Interviewer: The target is a SAM domain-containing protein from Percomorphaceae, possibly just one domain of it: EAHQENAKSVQTEASEQSPKNWDESEVSTWLKSIGVKKQYIEKLYEEEVDGQILLALNEDFLKTKICMKAGPALLIIQKRDELLNSLEKPLEKKNMHATVCGHHDSLR

The starting nanobody, numbered sequentially along the chain: DVQLQASGGGSVQAGGSLRLSCVASQNIEDLLAMGWYRQVPGSQRERVALIFSDRIRYAGSVEGRFTISRDNAKNSIYLQMNNLKPEDSAVYYCRADDETPYWGQGTQVTVSS

Co-folded model of the target and the binder:
């Protein structure tokens, strides 16, 4: 768009692809989009789970604090990890990159 | 797809009141959240009030002066704004959250000293 002056296009979730900058409402919307039931989303919202906390969640927290069944808990963890993998951090993360050799990433 | 139509803006003197309305195109009981945001030129939109499920949260700057409410029969939310201050002047937007956020058109609120 020329100047995106009407920020009503879908840029709301595109403001940053990385979930680390999401607030609780953005996390809730994403949870709904991957099929998490509203009752669990409400509990995560009450626990103030924003994007940074989402990245730190583990299955144990979801099952014990949120009383979530194992299936939905694994779904959240799997989809979060898939989201992070699809973002493919070039050089931003320390140097935890696995491939820096001359092959460049396109070798795959 | 949720369409939102906001109204009720206008000009008032400091200390006055206004009531904003937002009508949704579908059953708001099915949405995750609805709320009001505001934006002054050159700044980011900021959240003013939110109803998430049956919980209500306000920005600290408006707490005690603004009241958000919901009328499920009319698929509407409202923002009652009392004791308005010049710094409340902004374009106010209604937002609904579901699998993606939806925004209404803004309605201007102008508070003169």

Designer: Every structure and binding verdict here comes from computation, not from measurement.

Interviewer: Up, down, or flat: predicted binding after F52W?

Designer: Down. The binder's Phe52, in CDR2, rests against the target's helical residues Ser28, Glu42 and Tyr45. With tryptophan, the model finds no reliable placement for the binder. The ring is still aromatic, so its extra bulk may be the problem. The starting design remains the running best.

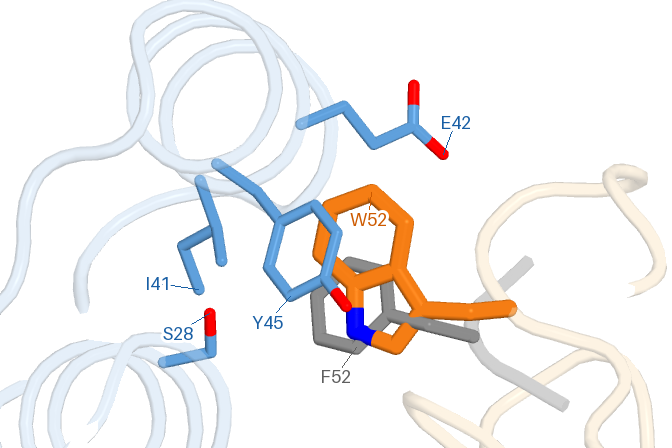
F52W beside the target's Ser28, Ile41, Glu42 and Tyr45, with the old side chain gray, the new one orange and target residues blue. Here and below, any dashes link polar atoms that lie close in one sampled model; the text counts only contacts that most of the models share.

Interviewer: Would you expect L31Q/R57I to destabilise the complex?

Designer: Yes, it is likely much less stable. In the running best, the backbone of CDR1's Leu31 hydrogen-bonds to the target's Lys38, and CDR2's Arg57 lies against the target's Tyr45. The variant has no dependable pose. Isoleucine may lack the reach to cover that ring, but with both replacements made together, neither can take the blame alone.

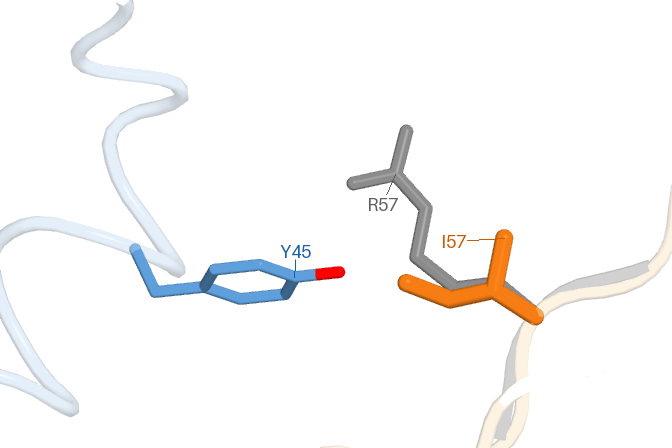
R57I near the target's Tyr45, with the variant laid onto the earlier design's pose.

Interviewer: After F52G, is the binder predicted to attach better than before?

Designer: No, far less well, and its position becomes uncertain. Glycine removes the whole side chain that meets the target's Ser28, Glu42 and Tyr45. That probably leaves a gap in the interface and makes CDR2 more flexible.

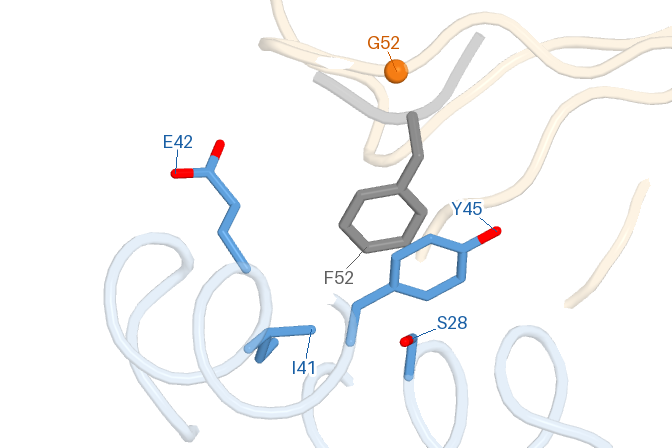
F52G laid onto the earlier design's pose, with the target's Ser28, Ile41, Glu42 and Tyr45.

Interviewer: Quick sanity check on D98T: gain, loss, or wash?

Designer: A large predicted loss. The binder's Asp98, in CDR3, forms a salt bridge with the target's Lys32. Threonine has no charge to offer the lysine, and no convincing complex emerges, which suggests that this pairing helps anchor the loop.

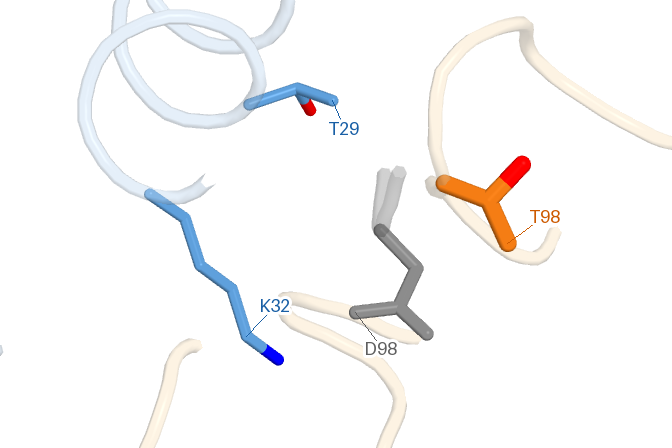
D98T beside the target's Thr29 and Lys32.

Interviewer: Does S53D send predicted binding up, down, or nowhere?

Designer: Sharply down, with no trustworthy pose. The binder's Ser53, in CDR2, sits against the target's Glu42 and hydrogen-bonds to it. A hydroxyl can donate a hydrogen bond to a carboxylate, whereas aspartate normally cannot and would probably repel it.

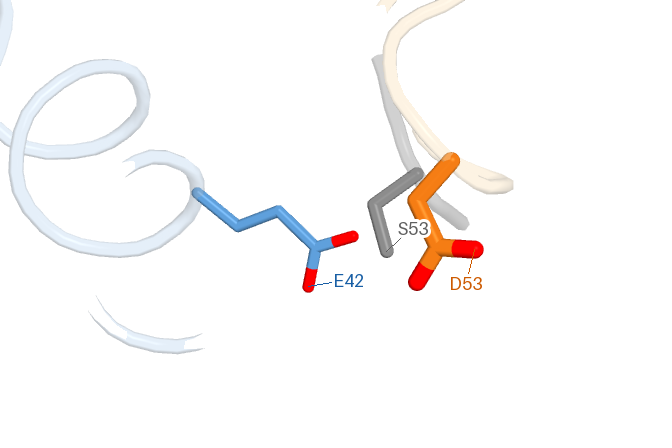
S53D next to the target's Glu42.

Interviewer: Would you expect L32F to make the complex less stable?

Designer: Yes, it is likely destabilised a great deal. The binder's Leu32, in CDR1, nestles among the target's Ser28, Lys32, Lys38 and Ile41. Phenylalanine keeps the hydrophobic character, yet the model cannot settle on a placement. A broad, rigid ring may not fit where the branched leucine does.

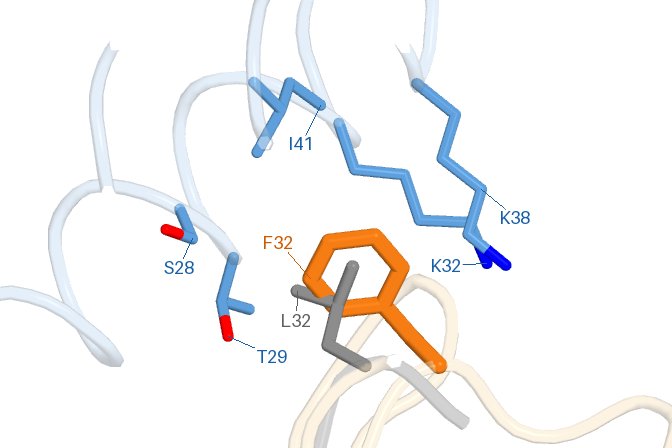
L32F among the target's Ser28, Thr29, Lys32, Lys38 and Ile41.

Interviewer: Does the modelled binder attach better after F52L?

Designer: No, it attaches less well in the prediction, and its pose is unreliable. The decline is milder than with glycine. Leucine offers some nonpolar bulk, but presumably cannot match the flat face that phenylalanine presents to the target's Ser28, Glu42 and Tyr45.

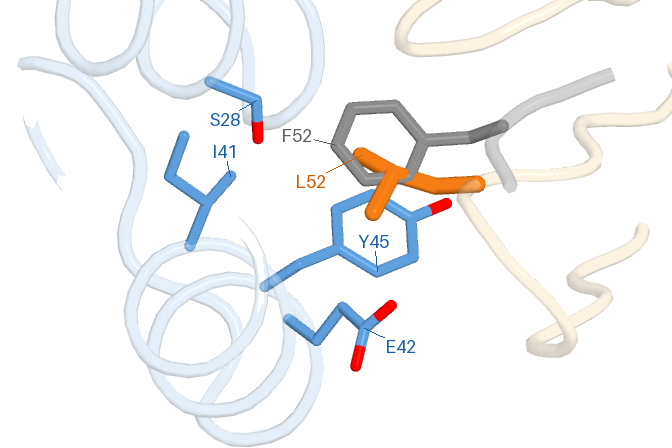
F52L with the target's Ser28, Ile41, Glu42 and Tyr45.

Interviewer: Gain, loss, or wash for L32E?

Designer: A heavy computed loss, with no credible pose. The target's Lys32 and Lys38 might seem to invite an acid, but the binder's leucine also touches Ile41, and lysines have long nonpolar stems. I infer that this spot wants a hydrophobic fit more than an opposite charge. The starting design is still the running best.

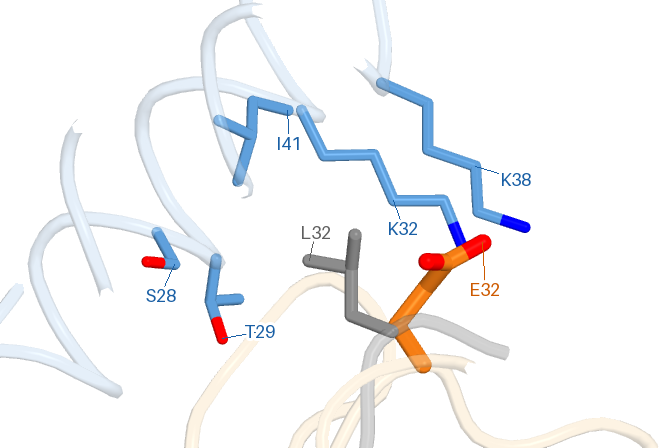
L32E amid the target's Ser28, Thr29, Lys32, Lys38 and Ile41.

Interviewer: Up, down, or flat: predicted binding after E99T/T100K?

Designer: Up, and this becomes the running best. In CDR3, Glu99 rests against the target's Ser33, while the new Thr99 meets both Ser33 and Lys32. The binder's Thr100 only grazes the target's Glu13 and Thr29, and Lys100 merely brushes Thr29. The pose shifts, bringing the binder's Leu32 against Thr29 as well. A closer fit along that helix, or a less negative loop facing a largely acidic surface, could explain it, but I cannot credit either replacement alone.

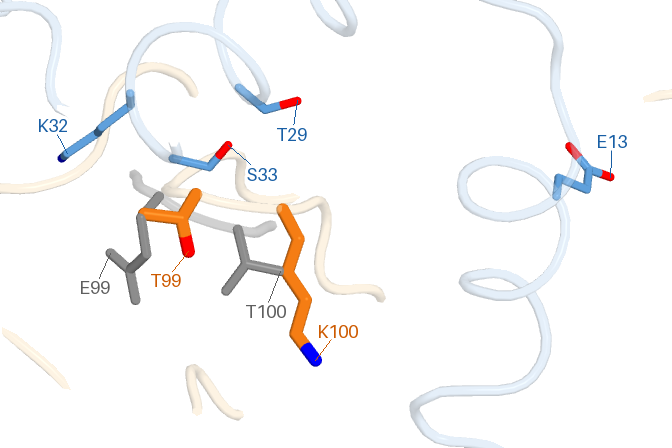
E99T/T100K with the target's Glu13, Thr29, Lys32 and Ser33.

Interviewer: Would you expect S53K/K100S to destabilise that complex?

Designer: Yes, it is likely destabilised, so neither replacement is kept. The binder's Lys53 hardly reaches the target's Glu42, where serine makes a hydrogen bond, and Ser100 has no lasting contact. As the binder shifts, its Glu29 gains a backbone hydrogen bond to the target's Lys38, but its Leu32 leaves Thr29 and its framework Arg47 loses a hydrogen bond to Ser25. Lysine may be too long for position 53 despite its complementary charge, though the paired change leaves that uncertain.

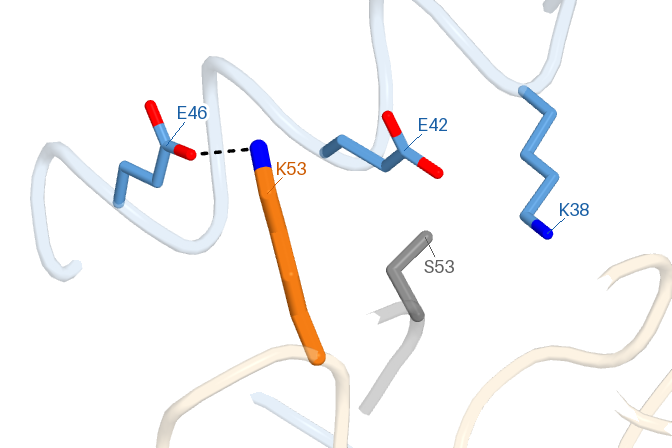
S53K near the target's Lys38, Glu42 and Glu46.

Interviewer: With L32Y/Y102Q, is attachment predicted to be better than before?

Designer: No, it is predicted to be much poorer, and the binder cannot be placed with confidence. In the running best, Tyr102 in CDR3 makes no consistent contact, while Leu32 fits against the target's Ser28, Thr29, Lys32, Lys38 and Ile41. Given the phenylalanine result, I suspect the ring at position 32, although Gln102 could contribute by altering the loop.

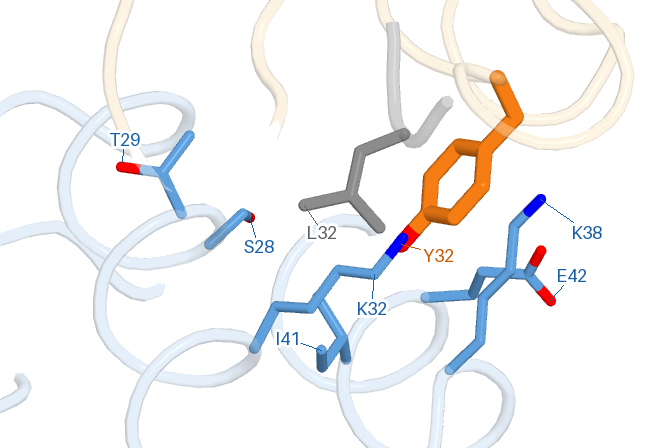
L32Y laid onto the earlier design's pose, with the target's Ser28, Thr29, Lys32, Lys38, Ile41 and Glu42.

Interviewer: Quick sanity check on K100R: gain, loss, or wash?

Designer: A predicted wash. Like lysine, arginine at this CDR3 position only skims the target's Thr29. The pose moves and the binder's Glu29 picks up a backbone hydrogen bond to the target's Lys38, without a clear benefit. Exchanging long, positive side chains at the fringe seems to matter little, and Lys100 stays.

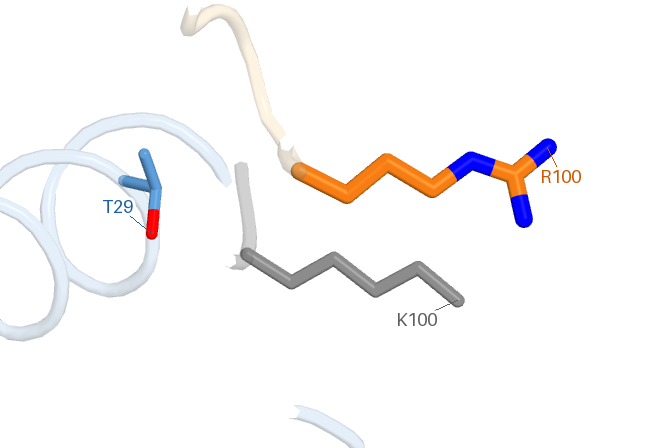
K100R beside the target's Thr29.

Interviewer: Is predicted binding up, down, or flat with F52A?

Designer: Far down, with no dependable placement. Alanine's methyl group is probably much too small to span the target's Ser28, Glu42 and Tyr45. Since alanine lacks glycine's unusual flexibility, the similar result points to missing bulk in both cases.

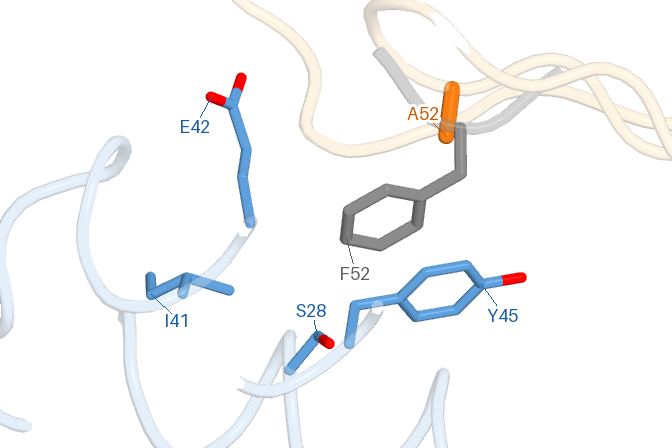
F52A laid onto the earlier design's pose, with the target's Ser28, Ile41, Glu42 and Tyr45.

Interviewer: Would you expect F52M to destabilise the complex?

Designer: Yes, it is likely less stable, though the decline is smaller than with alanine. Met52 keeps contact with the target's Glu42 and Tyr45 but loses Ser28. The binder shifts and its Leu50, in CDR2, settles against Tyr45, which evidently does not compensate. A flexible chain seems to fill only part of the ring's space, so Phe52 stays.

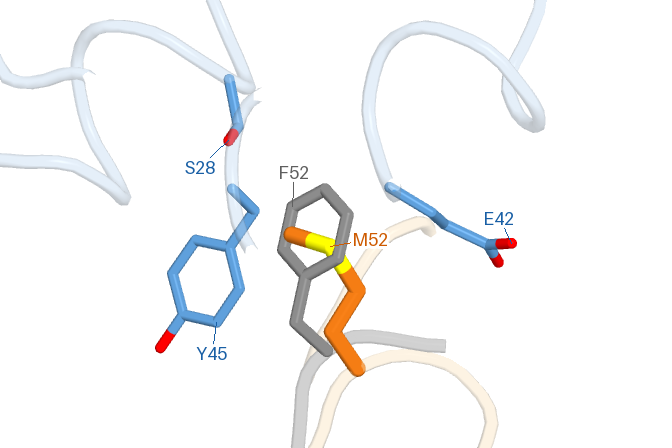
F52M with the target's Ser28, Glu42 and Tyr45, the old binder laid onto the new pose.

Interviewer: After D30N/L32V, does the modelled binder attach better?

Designer: No, it is predicted to attach far less well, and no reliable pose remains. In the running best, CDR1's Asp30 makes a backbone hydrogen bond to the target's Lys32. Asparagine could keep that bond but removes a negative charge near the lysine, while valine may be too short to reach leucine's partners, such as the target's Ile41. Either could matter.

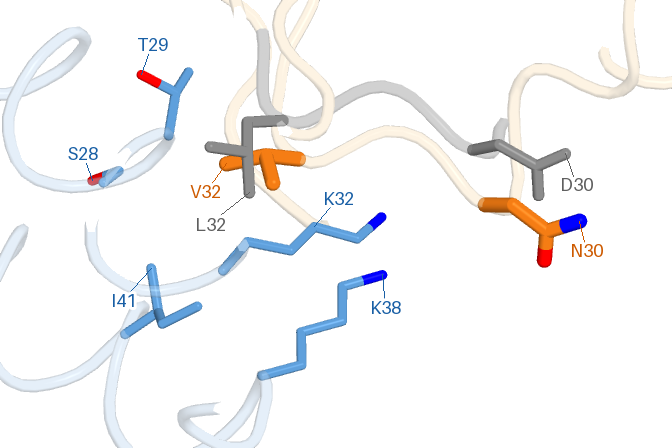
D30N/L32V with the target's Ser28, Thr29, Lys32, Lys38 and Ile41.

Interviewer: Gain, loss, or wash for L32M?

Designer: A large predicted loss, with the binder's position left in doubt. Methionine is hydrophobic and close to leucine in size, but unbranched and more flexible. Taken with the other replacements here, this suggests that the patch around the target's Ser28, Thr29 and Ile41 favors leucine's particular shape.

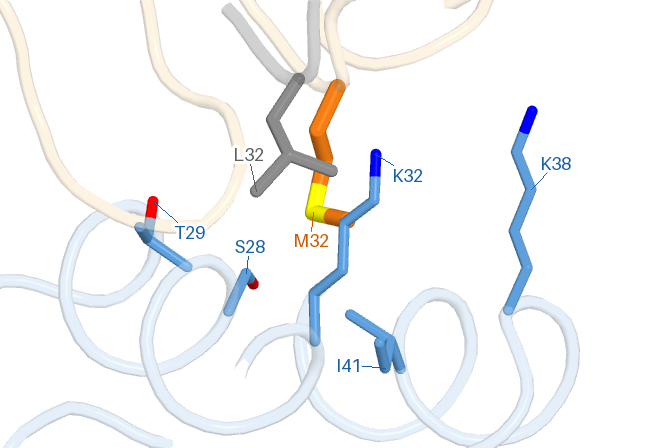
L32M among the target's Ser28, Thr29, Lys32, Lys38 and Ile41.

Interviewer: Up, down, or flat: predicted binding after P101I?

Designer: Up, so it joins E99T/T100K in the running best. The binder's Pro101, in CDR3, has no stable contact with the target. Isoleucine, in a shifted pose, leans against the target's Glu26, presumably along the nonpolar part of that side chain. Removing proline's backbone constraint may also help the loop settle.

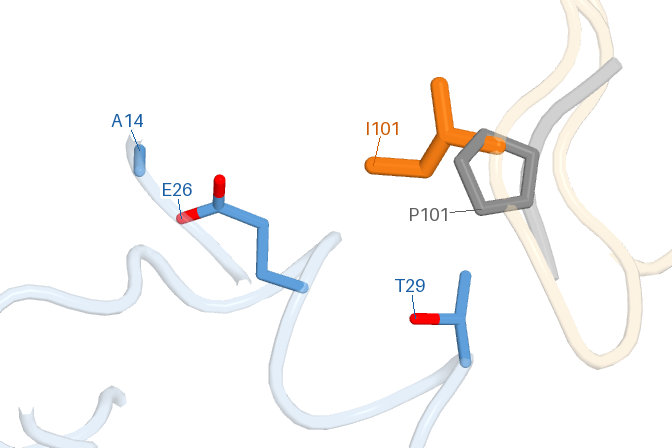
P101I with the target's Ala14, Glu26 and Thr29.

Interviewer: Would you expect D97Q to destabilise the complex?

Designer: No, it is likely stabilised, and this becomes the running best. The binder's Asp97, in CDR3, simply rests against the target's Thr29. Glutamine hydrogen-bonds to Thr29 and to both the side chain and backbone of Ser25. Its amide reaches farther and can donate hydrogen bonds, and it removes a negative charge near the target's Glu26, all plausible advantages.

The pose also shifts. The binder's Arg47 trades its hydrogen bond to Ser25 for a salt bridge with Glu24, its Leu50 meets Tyr45, and its Arg57 hydrogen-bonds to Tyr45's backbone. In CDR1, Asp30 loses its backbone bond to the target's Lys32, and Leu32 parts from Lys38.

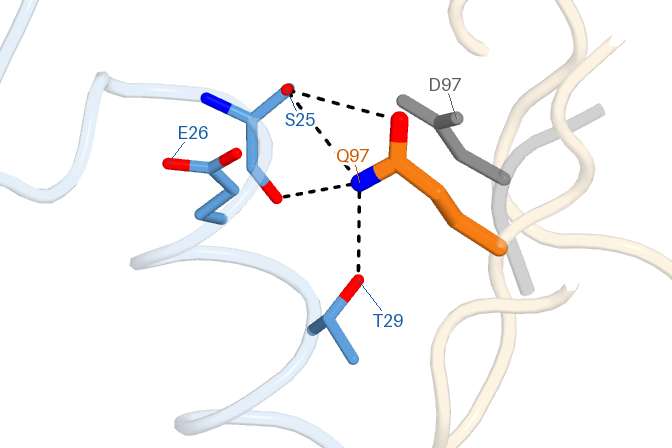
D97Q with the target's Ser25, Glu26 and Thr29.

Interviewer: Is the binder predicted to attach better after R55Y?

Designer: No, far less well. The binder's Arg55, in CDR2, lies against the target's Glu46 and forms a salt bridge with it. Tyrosine still touches Glu46, hydrogen-bonds to it and adds contact with Tyr45, but it is uncharged. The charge pairing appears to be worth more than the added surface, so Arg55 stays.

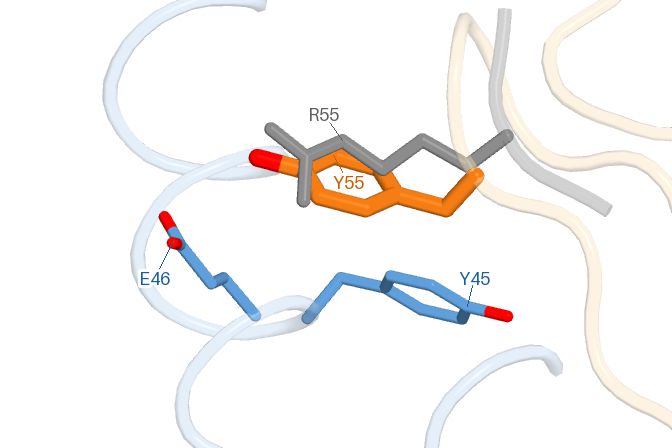
R55Y beside the target's Tyr45 and Glu46.

Interviewer: Which design comes out best overall?

Designer: The one carrying D97Q/E99T/T100K/P101I, all in CDR3. Its predicted binding is far better than the starting design's, and its interface is modelled with confidence.

Its sequence is: DVQLQASGGGSVQAGGSLRLSCVASQNIEDLLAMGWYRQVPGSQRERVALIFSDRIRYAGSVEGRFTISRDNAKNSIYLQMNNLKPEDSAVYYCRAQDTKIYWGQGTQVTVSS

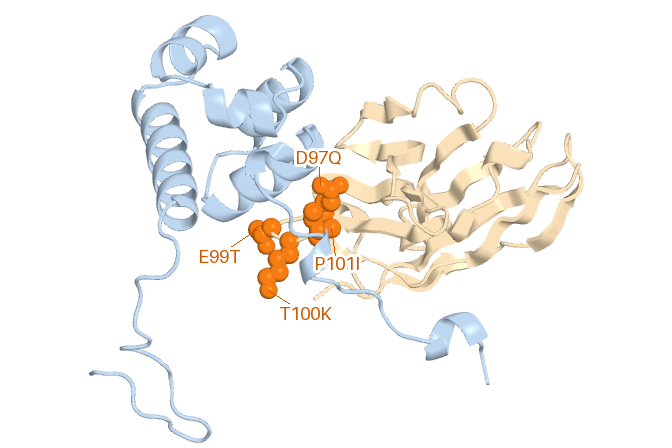
The whole final complex, with the target pale blue, the binder pale orange and the side chains that differ from the start as orange spheres.

Interviewer: What does this target want from a binder?

Designer: The predictions favor closely fitted hydrophobic side chains against its helices. The binder's Phe52 covers the target's Ser28, Glu42 and Tyr45, with Leu50 and Arg57 also against Tyr45. Smaller, more flexible and bulkier alternatives at position 52 all fare worse. Leucine is likewise preferred at position 32, over aromatic, acidic and other aliphatic residues, although its contact in the final model narrows to Ser28.

Around these, the predictions favor matched charges: the binder's Asp98 with the target's Lys32, and its Arg55 with Glu46. The final model also pairs the binder's Arg47 with Asp23 and Glu24, Arg57 with Glu24, and Arg95 with Glu26, though no design isolates their value. Position 53 suits a small hydrogen-bond donor facing the target's Glu42.

The modelled gains come from CDR3, with an amide at position 97 for the target's Ser25 and Thr29, a branched hydrophobe at 101 against Glu26, and the Thr99 and Lys100 pair, where arginine serves about as well as lysine. The predictions argue against resizing Phe52 or Leu32, placing an acid opposite Glu42, or giving up the salt bridge at position 55 or 98 for a neutral side chain.